Scientist: The target is the DNA-binding protein G5P, with this sequence: MSVKVTVLKNEIDERGGSFKNDAGDNVEYTTRKQKAKLETGGFAYPFDVRLDKGQPGYPEGEYELDIESMLQVNKGVASLSKFTVLRPLHKAAPRAATP

The starting binder is a nanobody: EVQLLESGGGEVQPGGSLRLSCAASGFTVSRNSMSWYRQAPGKQREWVSTIQPSGSTFYAESVKGRFTISRDNAKNTLYLQMSSLRAEDTAVYYCAKRNDNDDDDYDSDDNYYWGQGTLVTVKP

Structure prediction before any mutation:
């Protein structure tokens, strides 16, 4: 069983700005997200694919959520990274029409 | 404690090659999104390349086809192989690790751990 993510738009919603930190340096910040749909357990949810700085967007299409690549373990506690990692579904994989 | 130590910089002729290294401690390189940035004199720091835990790699358009990011998981070390170097590649190059434990929702330079940098000079 996998978690399917459908990237709905090629467009990256990029927002950002700058501020001065305590040392007086200009610090630029960004958020870079793509609109998506996440499907699991028979439900679909609106979902934002959060991209790494400099990461190109995923083309529109269907993907699996790469949970293993997102896993972090700190002091024995597992969590998922805020930054989404997707892997493409294998080409021409039939839509699962399972009973 | 997270530490990043870049090395491998130097002077090179146009068209030449260099390999930069970033020795990491306090975390596992292969389990983190790792990046190279550079800063030329008088310019803002710019993103160069990223390798994700999955092994996926990404490059700024200005370096595509000339630079290759890689890692050696056994040595916990990140690399940047630079080829076909141009004068515009002259900069201090920084290794960076994203801080995923920060509650900040924004990607900013304060959300990264940075090395001290290594200077690459491409002679005119």
């Amino acid at each position: 069983m996998s978690v399917k993510v459908t990237v709905l738009k090629n467009e990256i919603d990029e927002r950002g700005g700058s501020f001065k930190n305590d040392a007086g340096d200009n610090v630029e910040y960004t958020t870079r997200k793509q609109k998506a749909k996440l499907e699991t357990g028979g439900f679909a949810y609106p979902f934002d694919v959060r991209l790494d700085k400099g990461q190109p967007g995923y083309p529109e299409g269907e993907y699996e959520l790469d949970i293993e690549s997102m896993l972090q373990v700190n002091k024995g506690v597992a969590s998922l990274s805020k930054f989404t990692v997707l892997r493409p579904l294998h080409k021409a994989a039939p839509r699962a029409a399972t009973p | 404690e997270v530490q990043l130590l870049e090395s491998g910089g130097g002077e090179v002729q146009p068209g030449g090659s260099l390999r930069l290294s970033c020795a990491a401690s306090g975390f596992t390189v292969s389990r983190n999104s790792m990046s190279w940035y550079r800063q030329a004199p008088g310019k803002q720091r710019e993103w160069v390349s990223t390798i994700q835990p999955s092994g996926s790699t990404f490059y700024a358009e200005s370096v595509k086809g000339r630079f290759t990011i890689s890692r050696d998981n056994a040595k916990n070390t990140l690399y940047l192989q630079m080829s076909s170097l141009r004068a515009e590649d002259t900069a201090v190059y920084y290794c960076a690790k994203r801080n995923d434990n920060d509650d900040d929702d924004y990607d900013s330079d304060d959300n990264y751990y940075w090395g001290q940098g290594t200077l690459v000079t491409v002679k005119p």

Where is the site?

Colleague: Mainly on target strands around Y29, R50 and Q72, the loops D52 to P56 and S81 to F83, and helical E68 and S69. Numbering is sequential along each chain, without antibody conventions. Structures and effects on binding are all computed judgments, with nothing measured.

Scientist: The first step is D100Y in the binder's CDR3 loop. The aspartate hydrogen-bonds to target Q72 and S81. What happens?

Colleague: Predicted affinity is about the same. Tyrosine keeps the S81 bond and lies against target Q72, S81 and F83, perhaps offsetting the lost Q72 bond. The start remains the incumbent, the best design so far, on which each step builds.

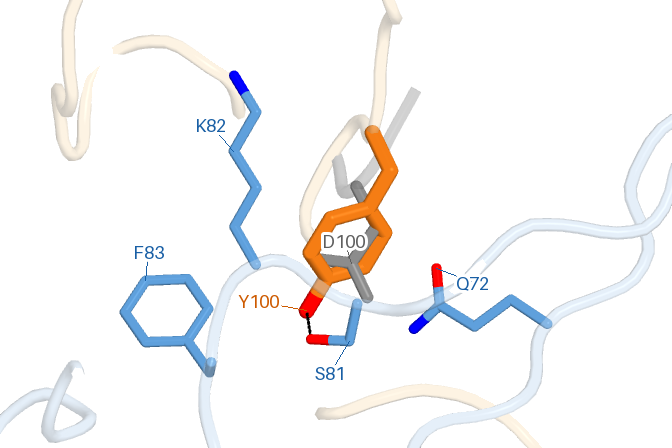
D100Y, with the old side chain gray, the new one orange, and target Q72, S81, K82 and F83 blue. Dashes in these pictures mark polar contacts in a single prediction; only those that persist from model to model count as bonds in the text.

Scientist: What about R98Y in CDR3, where arginine rests against target F83?

Colleague: The model sees no real change, so arginine stays. Tyrosine hydrogen-bonds to target R50 and meets K82 and F83, while binder S33, D100 and Y106 gain contacts. Those additions bring no evident advantage.

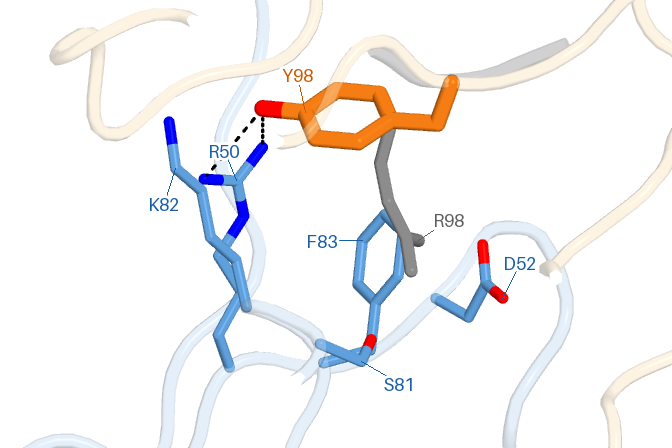
R98Y beside target R50, D52, K82 and F83.

Scientist: Binder S108, also in CDR3, touches target Y29. How does S108N fare?

Colleague: It is about as likely to bind, by the model, and is not kept. Asparagine only grazes target F19 and Y29, suggesting that serine's contact contributes little.

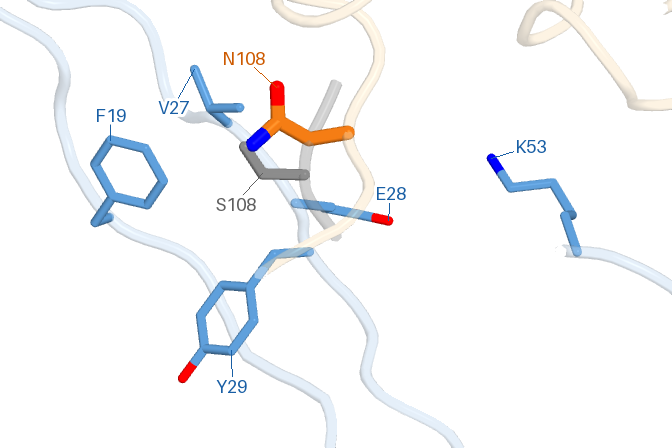
S108N near target F19, V27 and Y29.

Scientist: In CDR2, P53 sits against target S69. What does P53L do?

Colleague: That replacement is expected to enhance affinity, and it joins the incumbent. Leucine reaches beyond S69 to target M70, L71 and Q72, and binder N32 gains a hydrogen bond to target N74. The benefit may come from the aliphatic side chain or from releasing proline's backbone constraint.

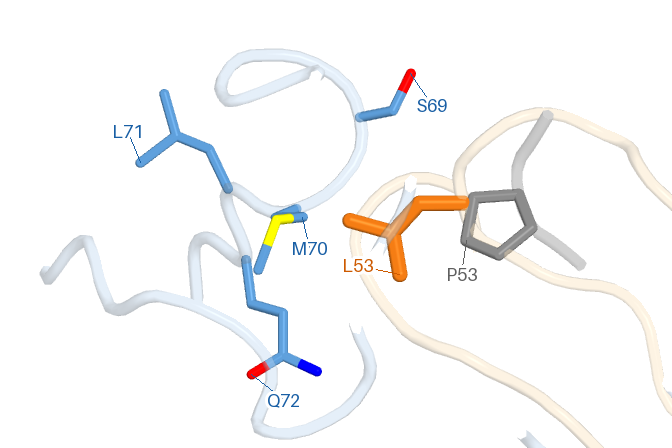
P53L with target S69, M70, L71 and Q72.

Scientist: Next come R98H and Y106H together in CDR3. R98 now forms a salt bridge with target D52 and touches F83. Y106 lies against target Y29 and T31, with a backbone hydrogen bond to R50.

Colleague: The pair makes a poorer predicted binder and is dropped. The model cannot place it reliably, so its contacts are unknown. Histidine is shorter than arginine and mostly neutral, which might matter near D52, but either replacement could be responsible.

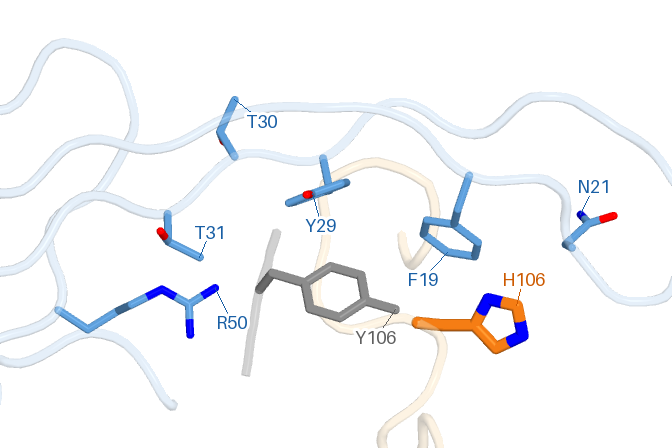
Y106H, laid onto the earlier design's pose, near target Y29, T31 and R50.

Scientist: And D100Y with D102Y? Binder D100 hydrogen-bonds to target Q72, and D102 has a backbone hydrogen bond to target K82.

Colleague: Predicted affinity is lower, so both aspartates stay. No dependable binding arrangement emerges. Two bulky rings may crowd the loop, but D100Y alone belongs to an earlier incumbent, so we cannot simply blame D102Y.

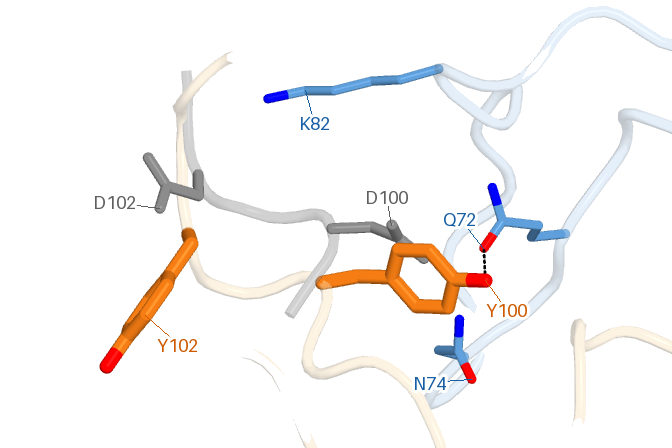
D100Y and D102Y with target Q72, N74 and K82.

Scientist: Neighboring binder D103 just brushes target K82. What comes of D103Y?

Colleague: The prediction hardly moves, and the incumbent stands. Tyrosine also just brushes K82, so this position probably lies at the margin of the interface.

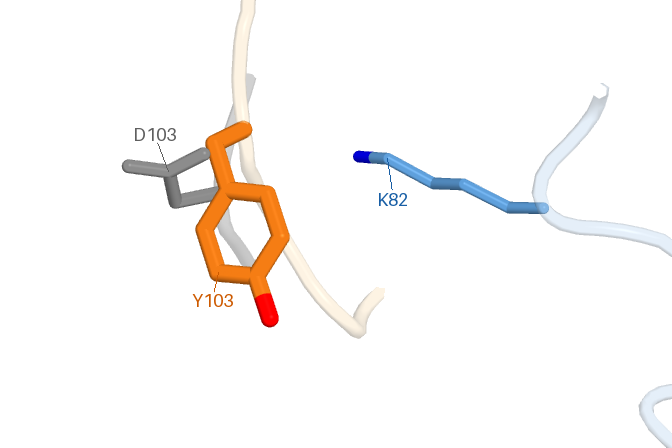
D103Y beside target K82.

Scientist: F58 in CDR2 lies along target G54, Q55 and P56. What about F58T?

Colleague: It is less likely to bind, by the model, and is discarded. Its position on the target is uncertain. A flat aromatic ring can cover glycine backbone and a proline ring, and small, polar threonine probably cannot match that coverage.

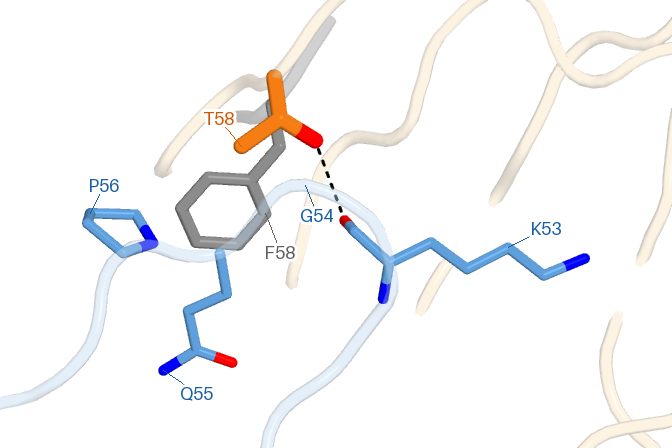
F58T at target K53, G54, Q55 and P56.

Scientist: Suppose D103Y comes with S108T. The aspartate skims target K82, and the serine contacts target Y29.

Colleague: Predicted affinity holds level, so neither is carried forward. Y103 has no lasting contact, T108 meets target F19, V27 and Y29, and binder Y106 gains a backbone hydrogen bond to K82. Threonine's extra methyl may widen the contact, without apparent benefit in this pair.

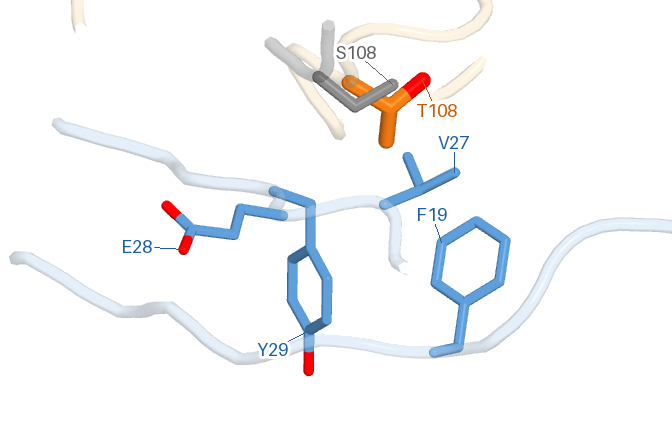
S108T with target F19, V27 and Y29.

Scientist: R98K keeps the positive charge where the binder pairs with target D52 and touches F83. How does it compare?

Colleague: It is expected to reduce affinity, so arginine remains. Lysine retains the F83 contact but loses the salt bridge. Charge alone seems insufficient. Since tyrosine is tolerated in the starting design, a large side chain with a flat, hydrogen-bonding end may be what suits this spot.

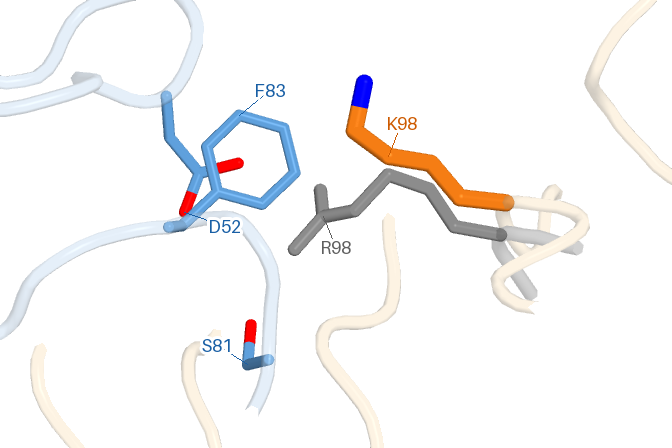
R98K near target D52, S81 and F83.

Scientist: In CDR1, F27 makes only glancing contact with target N74. What does F27L give?

Colleague: An equivalent predicted binder, which is not adopted. Leucine is just as peripheral to N74, so the ring probably adds little directly to the interface.

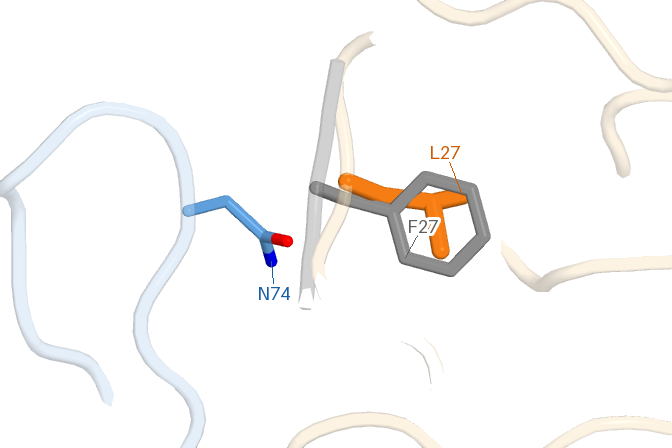
F27L beside target N74.

Scientist: The next step combines S33N in CDR1 with Y106N. S33 lightly touches target D52 and Q72. Y106 contacts target Y29 and T31 and bonds through its backbone to R50.

Colleague: Predicted affinity is higher, and both enter the incumbent. N33 hydrogen-bonds to target S81, while N106 keeps only Y29. Binder D107 gains a salt bridge with target K53, although binder R98 loses its bridge to D52 and sits near the like-charged target R50. The new polar contacts may outweigh those costs, but neither replacement can be credited alone.

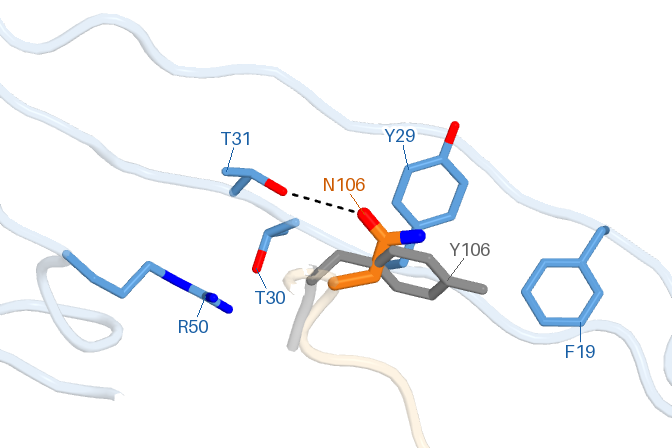
Y106N with target Y29, T31 and R50.

Scientist: What about D109Y with D110N in CDR3? D109 grazes target V27 and E28, while D110 hydrogen-bonds to target N21 and leans on V27.

Colleague: Expected affinity is essentially unchanged, and the aspartates stay. Y109 settles against V27, but N110 only skims N21 and V27. A gain and a loss may cancel.

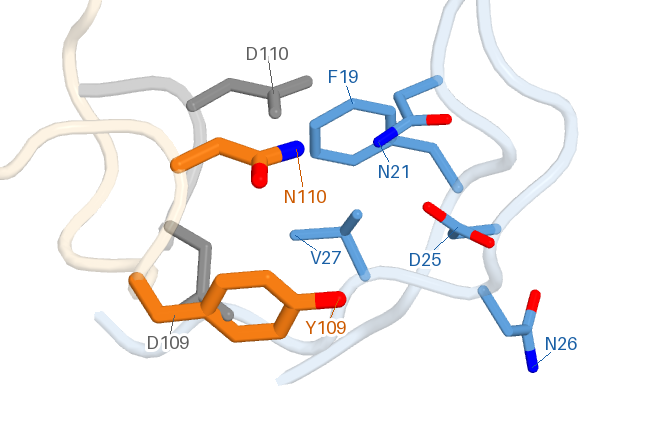
D109Y and D110N near target F19, N21 and V27.

Scientist: Binder D102 still has its backbone hydrogen bond to target K82. And D102Q?

Colleague: The model rates it about equal, leaving the incumbent in place. Glutamine keeps that bond, plausibly because a backbone interaction needs no particular side chain. Binder E1 also gains a salt bridge with target K75, to no clear effect.

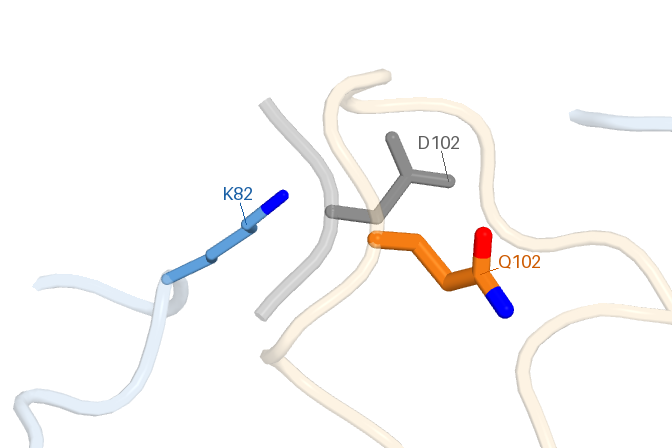
D102Q beside target K82.

Scientist: Now take F58S with S108M. The phenylalanine covers target G54, Q55 and P56, and the serine meets target Y29.

Colleague: This is a far poorer predicted binder, and neither is kept. There is no trustworthy pose to read contacts from. Losing the ring is a plausible cause, given F58T, though methionine may contribute.

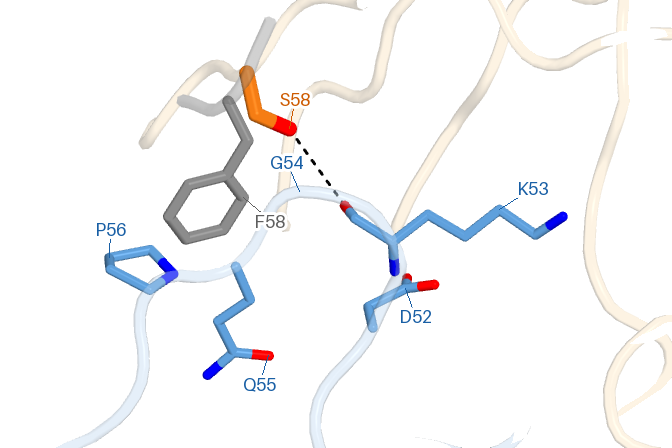
F58S along the target loop from D52 to P56.

Scientist: Y112 in CDR3 has no consistent contact with the target. What happens with Y112N?

Colleague: It is more likely to bind, by the model, and becomes the incumbent. Asparagine makes no consistent contact either. Elsewhere, binder R31 gains packing and a backbone-to-backbone hydrogen bond with target V73, and binder R98 regains target D52 and leaves R50. Hydrogen bonds from binder Y37 to target K53 and binder D100 to target Q72 disappear. The effect seems indirect, perhaps through the shape of CDR3.

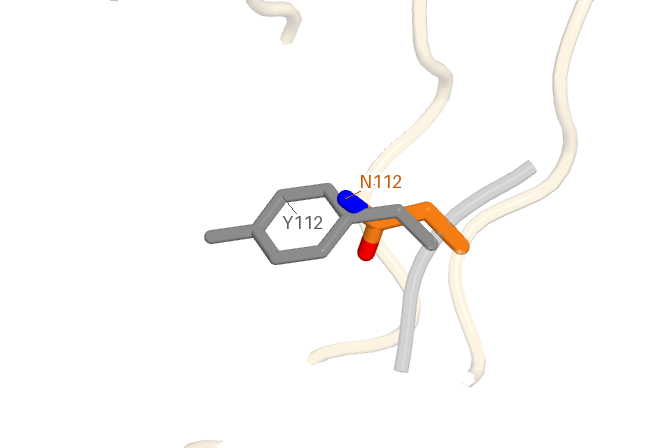
Y112N, with no target residue close enough to be drawn.

Scientist: How about G26Q with F58E? G26 in CDR1 has no stable target contact, while F58 now touches target D52, G54, Q55 and P56.

Colleague: Predicted affinity is much lower, and the pair is rejected. The model finds no convincing placement. Glutamate removes the ring and could repel target D52, although replacing the flexible glycine may also matter.

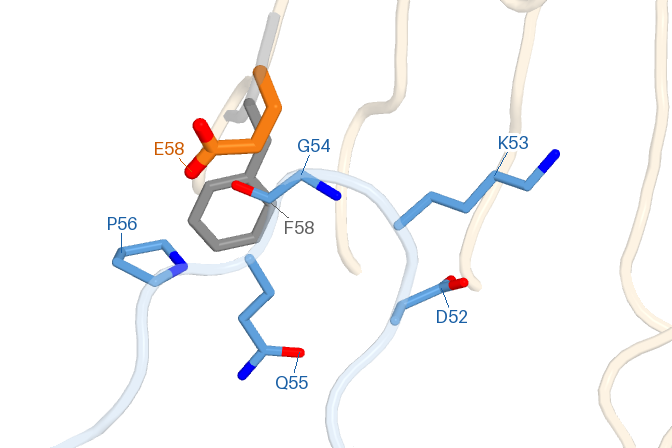
F58E with target D52, G54, Q55 and P56.

Scientist: Consider L53V with D104V. Binder L53 contacts target S69, M70 and L71, and D104 in CDR3 scarcely reaches target R50.

Colleague: Together they are expected to enhance affinity, and both are kept. V53 touches only S69, and V104 brushes target K82. These contacts do not explain the gain, and the replacements cannot be separated. Leucine's longer reach appears dispensable, however.

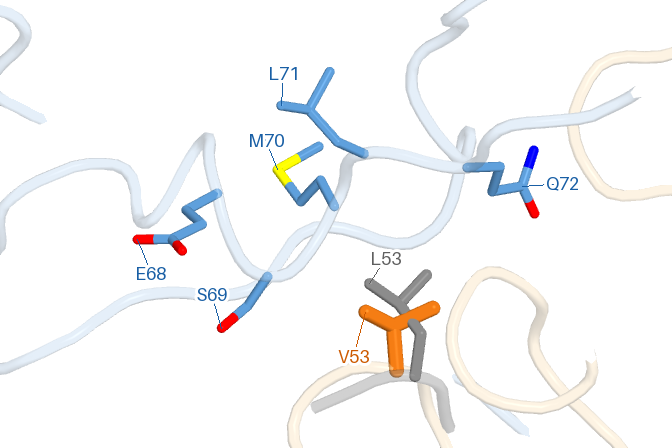
L53V beside target E68, S69, M70, L71 and Q72.

Scientist: Which design is best overall?

Colleague: The one carrying S33N, P53V, D104V, Y106N and Y112N. It is a far better predicted binder than the start, with a confidently modelled interface: EVQLLESGGGEVQPGGSLRLSCAASGFTVSRNNMSWYRQAPGKQREWVSTIQVSGSTFYAESVKGRFTISRDNAKNTLYLQMSSLRAEDTAVYYCAKRNDNDDVDNDSDDNNYWGQGTLVTVKP

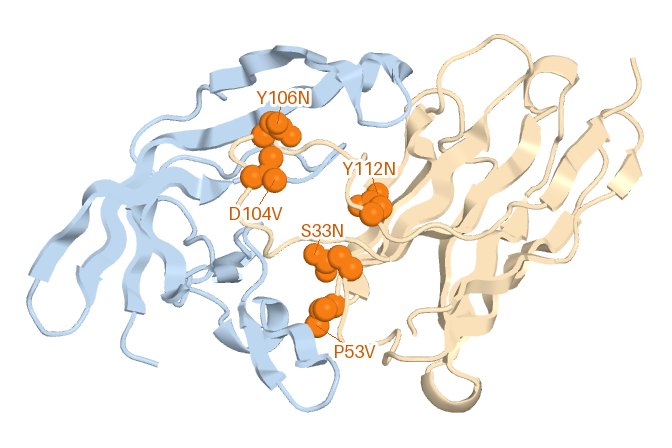
The whole final complex, with the target pale blue, the binder pale orange and side chains that differ from the start as orange spheres.

Scientist: So what does this target want from a binder?

Colleague: The predictions favor an aromatic ring at binder position 58 over target G54 to P56, with framework W47 alongside at target K53 and G54. They favor arginine over lysine at 98, facing target D52, and an aliphatic residue over proline at 53, beside target S69. Asparagines at 33 and 106 are favored as a pair, as are valines at 53 and 104. Asparagine at 112 seems to help from outside the interface.

Much of the remaining modelled interface is polar. Binder R31 hydrogen-bonds to the target backbone at E68, L71 and V73, while binder N32, N33, Q52, N101 and D110 bond to target N74, S81, D52, S79 and N21, respectively. Acidic CDR3 residues meet the target's basic ones: D102 pairs with K82, D107 with R50 and K82, and D109 with K53. Most of these contacts are not tested individually.

The predictions argue against small polar or acidic residues at 58, paired histidines at 98 and 106, and paired tyrosines at 100 and 102. Extra contact alone often changes nothing, so they favor preserving the ring at 58 and the polar network over adding bulk to CDR3.